The target is an ABM domain-containing protein from Alphaproteobacteria.

Target sequence: MESLKNITILRARPGLEEVLGRELERLVQPCRAAIGCLQYRVHKSEDEAGVWCIYETWRSRQDLRDNLRHARMEGYFNVLRHLAEPKFELLTFSEVSTLPAASNVTRPARWRSLPHSTRAQAHRPT

Starting nanobody, numbered sequentially along the chain: QVQLVESGGGLVQPGGSLRLSCVASGFTFNNAHINWFRQAPGKEREFVAGVLTVYNVTYYADSVKGRFTVSRDDAKNTVYLQMNSLKPEDTGVYYCKRIDRDTYEILWGQGTQVTVSS

Predicted structure:
Amino acid sequence: MESLKNITILRARPGLEEVLGRELERLVQPCRAAIGCLQYRVHKSEDEAGVWCIYETWRSRQDLRDNLRHARMEGYFNVLRHLAEPKFELLTFSEVSTLPAASNVTRPARWRSLPHSTRAQAHRPT
Amino acid sequence: QVQLVESGGGLVQPGGSLRLSCVASGFTFNNAHINWFRQAPGKEREFVAGVLTVYNVTYYADSVKGRFTVSRDDAKNTVYLQMNSLKPEDTGVYYCKRIDRDTYEILWGQGTQVTVSS
């Protein structure tokens, strides 16, 4: 089974935009130390103040469930409910793309090459 | 070894005021998330107010905003809940809860009774 990806998007309550981010960051090291955690990263939205994203990679769904059931998570979620809006997005994915072998990976020569450049980016949103 | 003790509850008329205290022993409040909860008979505990002490950020349930204020006295290792304009629906047992910011361990106090009645 491929590793499990989990994405959580949270929106801070008004006035708590940076406080939410600081409290999300504090869980990074405990979660990275959890059994089966492969990645755990907190991201700040560049487009909307107070929007934060947690990107996680887990060895298995069971390892993710075990982390969510860890005693610390009750206290952590109790903190977050007062810092973030109650509506949040939590999405779990399995990768379906084919990966190159890790030993053969080279850095791309250019990341910003766009084969088709007719996006509506002069028009606002994606 | 670590404890929270609430005090300051009592009987008060509608429109009156009370100040609750939550005293910590075995730890300090300076690295904690301190919340007040209340429980009316036959109901679940509900959040009232709290403070994230490291930033001195306070937050309140909608039902108490503008009437209740959280404050603290670090020298006494105490968090206060000032309750003004009390209503009969504020009646219940009030609990202090601490969430440690390093471990996220939860500690509850024993509760103090608040009764708002004519």

Nothing here is measured: all structures and effects on binding are a model's predictions.

## Mutant 1

Problem: Could you help me check whether N31D with D102T makes a better binder? Binder N31 grazes target R26, while binder D102 forms a salt bridge with it.

Solution: Yes, it is predicted to bind better and becomes the parent sequence. D31 takes over the salt bridge, T102 makes no lasting contact, and binder I99 leaves target V79. CDR1 may offer a better approach to the arginine, though neither change is tested alone.

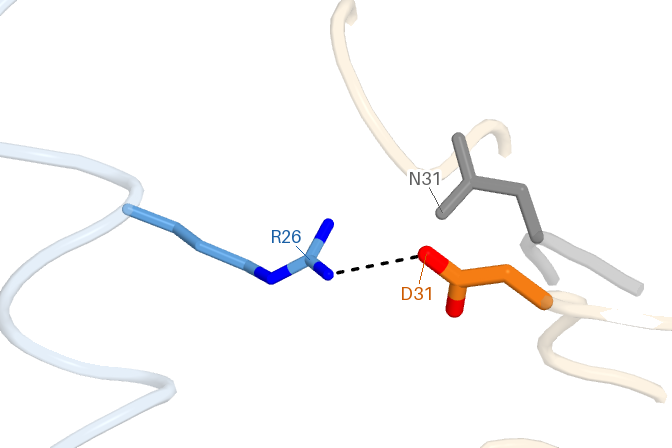
N31D beside target R26, with the old side chain gray, the new one orange and the target blue. Only one of the repeated predictions is pictured each time, with dashes for its possible hydrogen bonds; the discussion ignores those that don't recur across predictions.

## Mutant 2

Problem: Can I order D100L with R101L without losing binding? Binder D100 has no stable contact. Binder R101 salt-bridges target E23 and makes a backbone hydrogen bond to target R26, lying against it despite their like charges.

Solution: Yes, predicted binding holds steady, but the parent sequence stays. L100 finds no partner, L101 rests against target R26 and V79, and binder I99 regains V79. Added packing and reduced repulsion may offset the lost polar bonds.

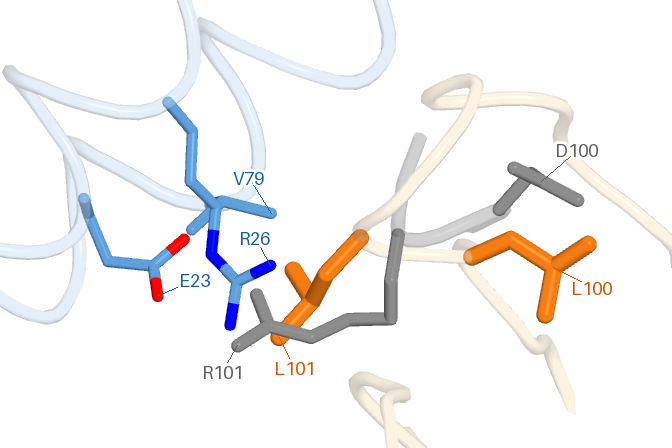
R101L and D100L with target E23, R26 and V79.

## Mutant 3

Problem: Is Y55W with V57F worth pursuing? In CDR2, Y55 lies against target V19, R22 and E23, hydrogen-bonding to E23, while V57 touches target L16.

Solution: No, predicted binding is far worse. The model cannot place the binder reliably, so contacts offer no explanation. Two larger side chains may crowd this patch.

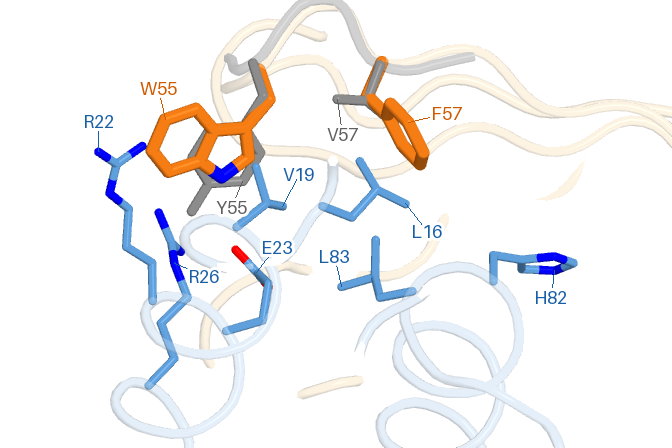
Y55W and V57F overlaid on the parent pose, near target L16, V19, R22 and E23.

## Mutant 4

Problem: Consider Y55L with K97I. Binder Y55 contacts target V19, R22 and E23, and binder K97 hydrogen-bonds to target N78. Does the pair raise, lower or preserve binding?

Solution: It lowers predicted binding sharply, and no dependable pose emerges. Neither replacement can make the old side-chain hydrogen bonds, but the cause remains uncertain.

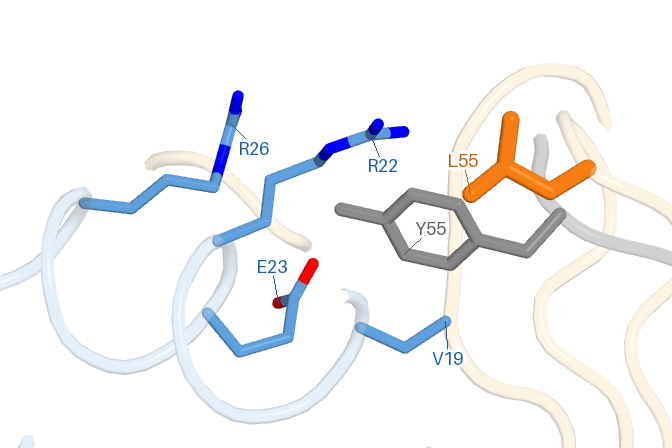
Y55L with target V19, R22, E23 and R26.

## Mutant 5

Problem: My supervisor asks whether V57Y with Y104Q beats the parent sequence. Binder V57 touches target L16, and Y104 in CDR3 nestles among target L27, R72, G75 and Y76. Is the mutant better?

Solution: No, it is predicted to be a much poorer binder, with no trustworthy placement. Glutamine probably cannot replace the ring's broad packing, although extra bulk at position 57 could also hurt.

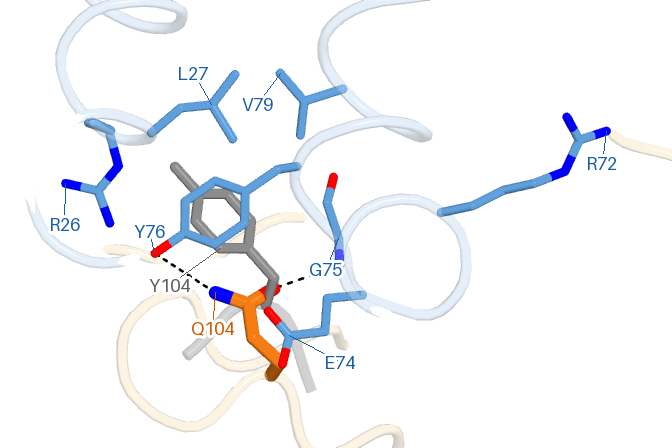
Y104Q among target L27, R72, G75 and Y76.

## Mutant 6

Problem: Can I order D31Y with Y59W and expect to keep binding? Binder D31 pairs with target R26, and Y59 in CDR2 leans on target H82.

Solution: No, binding is expected to drop. W59 reaches target H82 and L83, and binder I99 regains target V79, but Y31 has no persistent contact. Losing the salt bridge probably outweighs the added packing.

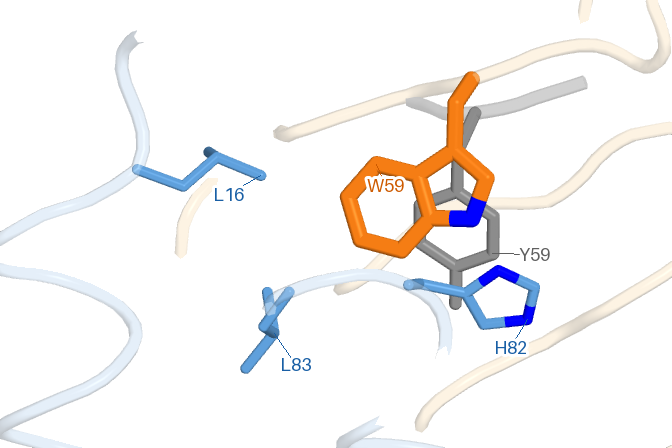
Y59W near target L16, H82 and L83.

## Mutant 7

Problem: Is H33S with K97D worth following up? H33 in CDR1 rests on target V79, and K97 in CDR3 hydrogen-bonds to target N78.

Solution: Yes, modelled binding improves, and both changes join the parent sequence. S33 only brushes V79 and D97 has no stable contact, but binder L52 and I99 now meet V79. The small serine may let these hydrophobic neighbours close in, though the charge reversal could also contribute.

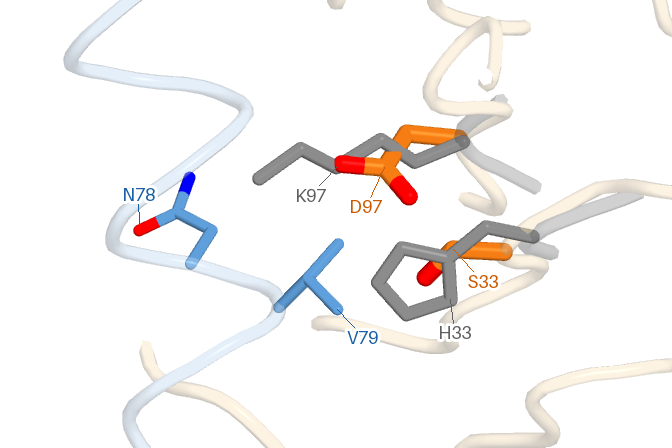
H33S and K97D with target N78 and V79.

## Mutant 8

Problem: Consider L52Y with Y55D. Binder L52 touches target E23, V79 and L83, while binder Y55 covers target V19, R22 and E23. Does binding rise, fall or hold?

Solution: It falls steeply in the prediction, and the binder sits differently. Y52 meets V19 and R22 and hydrogen-bonds to E23, while D55 salt-bridges R22. These bonds apparently cannot replace the original fit, including leucine's packing against V79 and L83.

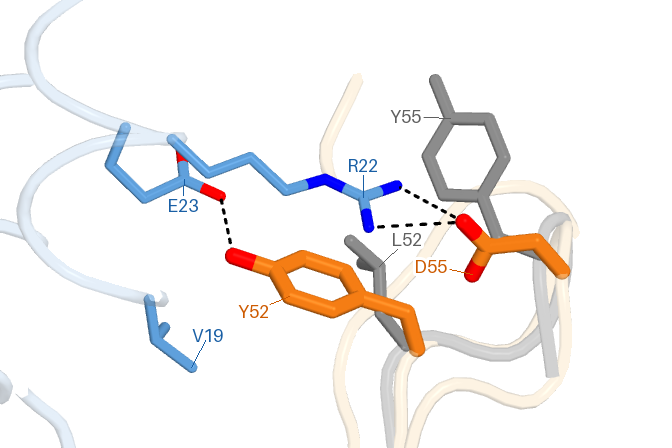
L52Y and Y55D near target V19, R22 and E23, with the parent binder overlaid on the mutant's pose.

## Mutant 9

Problem: Could you check whether Y55D with Y104F gives a better binder? Binder Y55 sits on target V19, R22 and E23, and binder Y104 on target L27, R72, G75 and Y76.

Solution: No, it is computed to be far poorer, with no reliable pose. Aspartate may be repelled by E23, but its effect cannot be separated from losing Y104's hydroxyl.

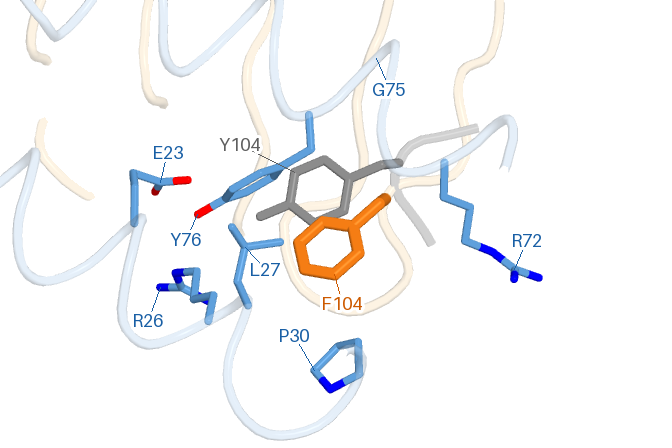
Y104F among target L27, P30, R72, G75 and Y76.

## Mutant 10

Problem: Can I order D31E with L52F without worrying about binding? Binder D31 salt-bridges target R26, and binder L52 contacts target E23, V79 and L83.

Solution: No, a large drop is predicted. F52 keeps the same partners, but E31 loses the salt bridge despite keeping its charge. Side-chain length seems to matter, and phenylalanine may also fit less comfortably.

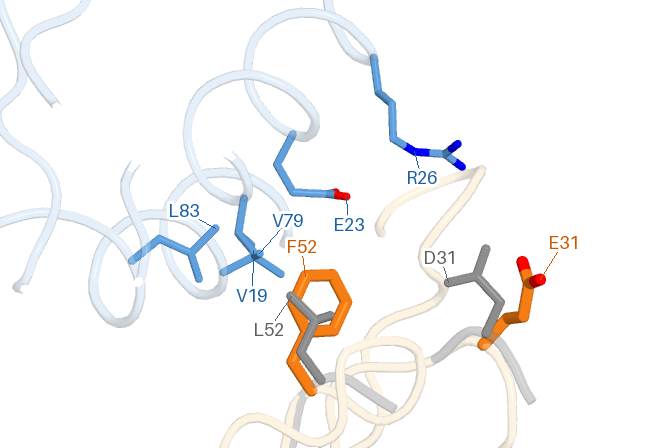
L52F and D31E with target E23, R26, V79 and L83.

## Mutant 11

Problem: Is Y59V with I106Q worth pursuing? Binder Y59 touches target H82, and I106 in CDR3 lies against target E74 and G75.

Solution: No, modelled binding is much weaker. V59 retains H82, but Q106 only skims target E74 and N78. Binder N35 gains a hydrogen bond to H82 and binder Y104 reaches target V79, while binder D31 and L52 lose target R26 and E23, respectively. The lost packing and salt bridge probably outweigh these gains.

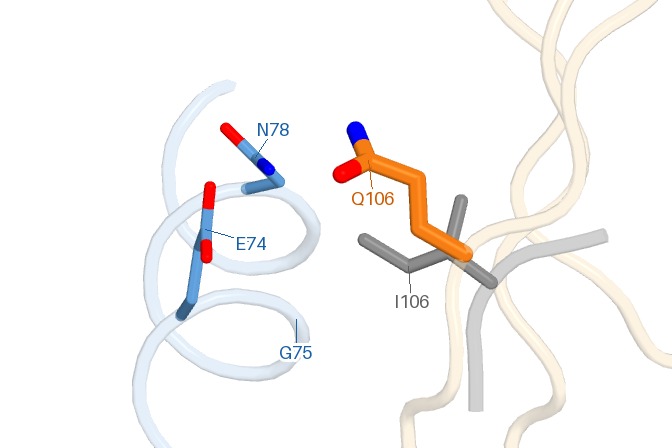
I106Q beside target E74, G75 and N78.

## Mutant 12

Problem: Consider D31F with Y55L. Binder D31 pairs with target R26, and binder Y55 covers target V19, R22 and E23. Which way does binding go?

Solution: It is predicted to fall a long way, and the binder's position is unresolved. Removing two polar links to the same target helix is a plausible cause.

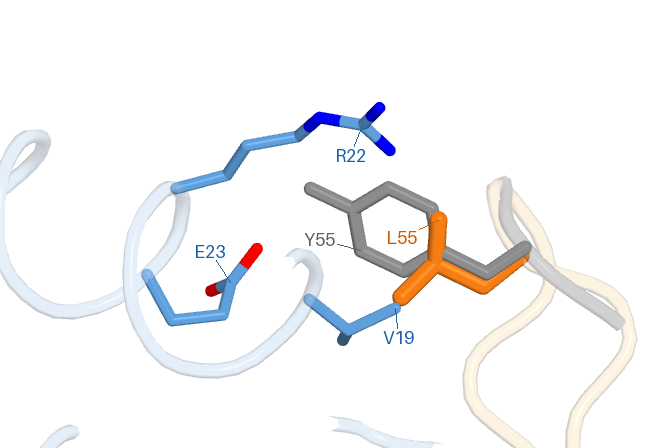
Y55L overlaid on the parent pose, beside target V19, R22 and E23.

## Mutant 13

Problem: I would welcome a second opinion: does I99L with Y104F bind better? Binder I99 touches target G75, N78 and V79, and binder Y104 touches target L27, R72, G75 and Y76.

Solution: No, it is predicted to bind far worse. L99 contacts G75 and Y76, while F104 trades G75 for target P30. Binder R101 loses its backbone hydrogen bond to target R26, and binder I106 leaves target E74. Even conservative changes seem able to unsettle CDR3.

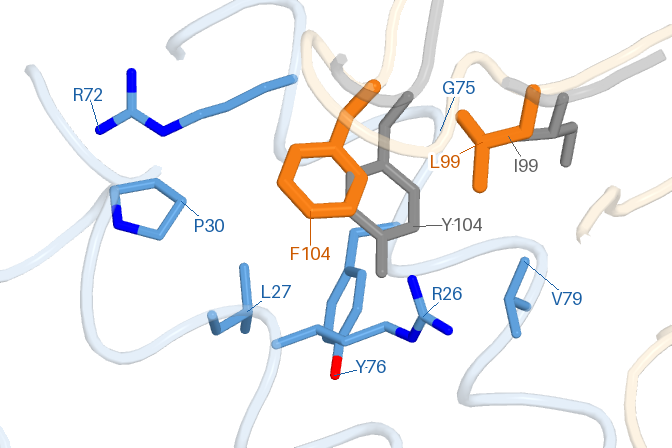
Y104F and I99L with target L27, P30, R72, G75, Y76 and V79.

## Mutant 14

Problem: Can I order Y55P with Y59A without sacrificing binding? Binder Y55 contacts target V19, R22 and E23, and binder Y59 rests on target H82.

Solution: Yes, binding is expected to hold, though the parent sequence is kept. P55 touches V19, and A59 grazes target R13, R81 and H82. Binder S33 and N35 gain hydrogen bonds to H82, binder F47 moves from H82 to R81, and binder L52 leaves E23. The new bonds may compensate for the missing rings.

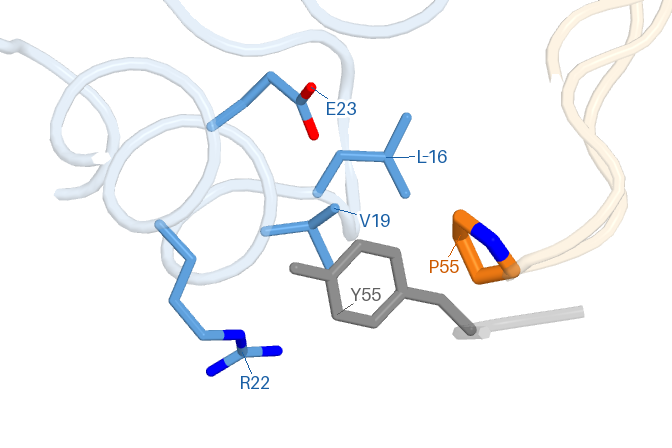
Y55P near target L16, V19, R22 and E23.

## Mutant 15

Problem: Is S33D with L52T worth taking further? Binder S33 brushes target V79, while binder L52 lies against target E23, V79 and L83.

Solution: No, computed binding is far weaker, with no convincing pose. A charge and a shorter, polar side chain probably suit the hydrophobic V79 and L83 poorly.

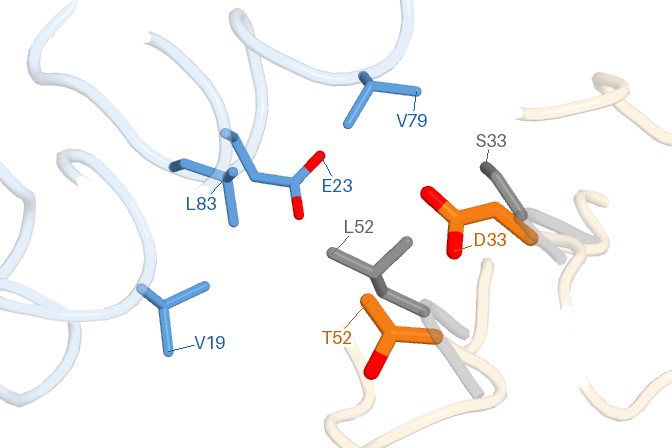
L52T and S33D overlaid on the parent pose, near target E23, V79 and L83.

## Mutant 16

Problem: Consider V54P with R101L. Binder V54 has no lasting contact, while binder R101 salt-bridges target E23 and lies against the like-charged target R26, with a backbone hydrogen bond to it. Is binding raised, lowered or preserved?

Solution: Predicted binding is raised, and both changes are kept. L101 retains the backbone bond and nestles against target R26 and V79, P54 grazes R26, and binder L52 leaves V79. Leucine plausibly relieves repulsion, but R101L with D100L gives no gain, so the accompanying change seems to matter. Proline may steady CDR2.

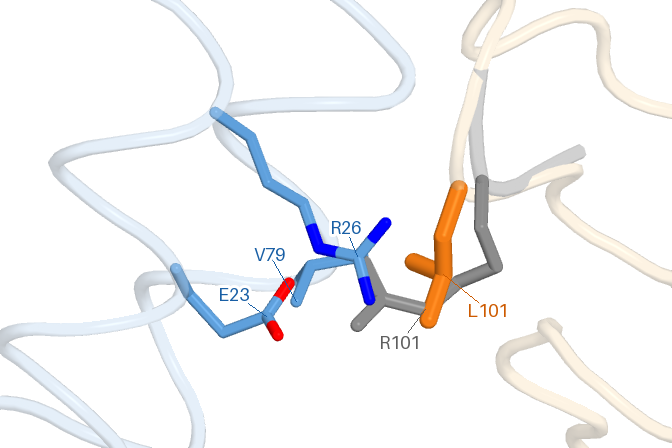
R101L with target E23, R26 and V79.

## What the predictions favor

The best design is mutant 16, carrying N31D, H33S, V54P, K97D, R101L and D102T. It is predicted to bind far better than the starting nanobody, with a confidently modelled interface.

Final sequence: QVQLVESGGGLVQPGGSLRLSCVASGFTFNDASINWFRQAPGKEREFVAGVLTPYNVTYYADSVKGRFTVSRDDAKNTVYLQMNSLKPEDTGVYYCDRIDLTTYEILWGQGTQVTVSS

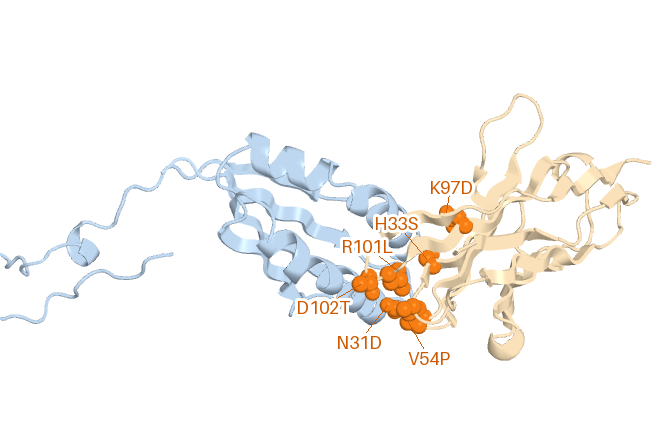
The final complex, with the target pale blue, the binder pale orange and side chains that differ from the start as orange spheres.

On this mostly helical site, the predictions favor meeting target R26 with a short acid at binder position 31 and leucine at 101, alongside proline at 54. Around target V79 and L83, they favor aliphatic binder residues L52, I99 and L101, with a small serine at 33 accompanied by aspartate at 97.

Binder Y104 supplies a ring against target L27, R72, G75 and Y76, and binder I106 covers target E74 and G75. Binder Y55 spans target V19, R22 and E23, binder V57 meets target L16, and binder F47 and Y59 rest on target H82. Proline at 55 with alanine at 59 is a tolerated alternative.

The predictions argue against replacing binder D31 with glutamate or an aromatic, putting rings at 52 or 57, using tryptophan, leucine or aspartate at 55, making the packing at 52 or 106 polar, adding an acid at 33, or disturbing I99 and Y104. Every mutant carries two changes, so each single-position preference remains an inference.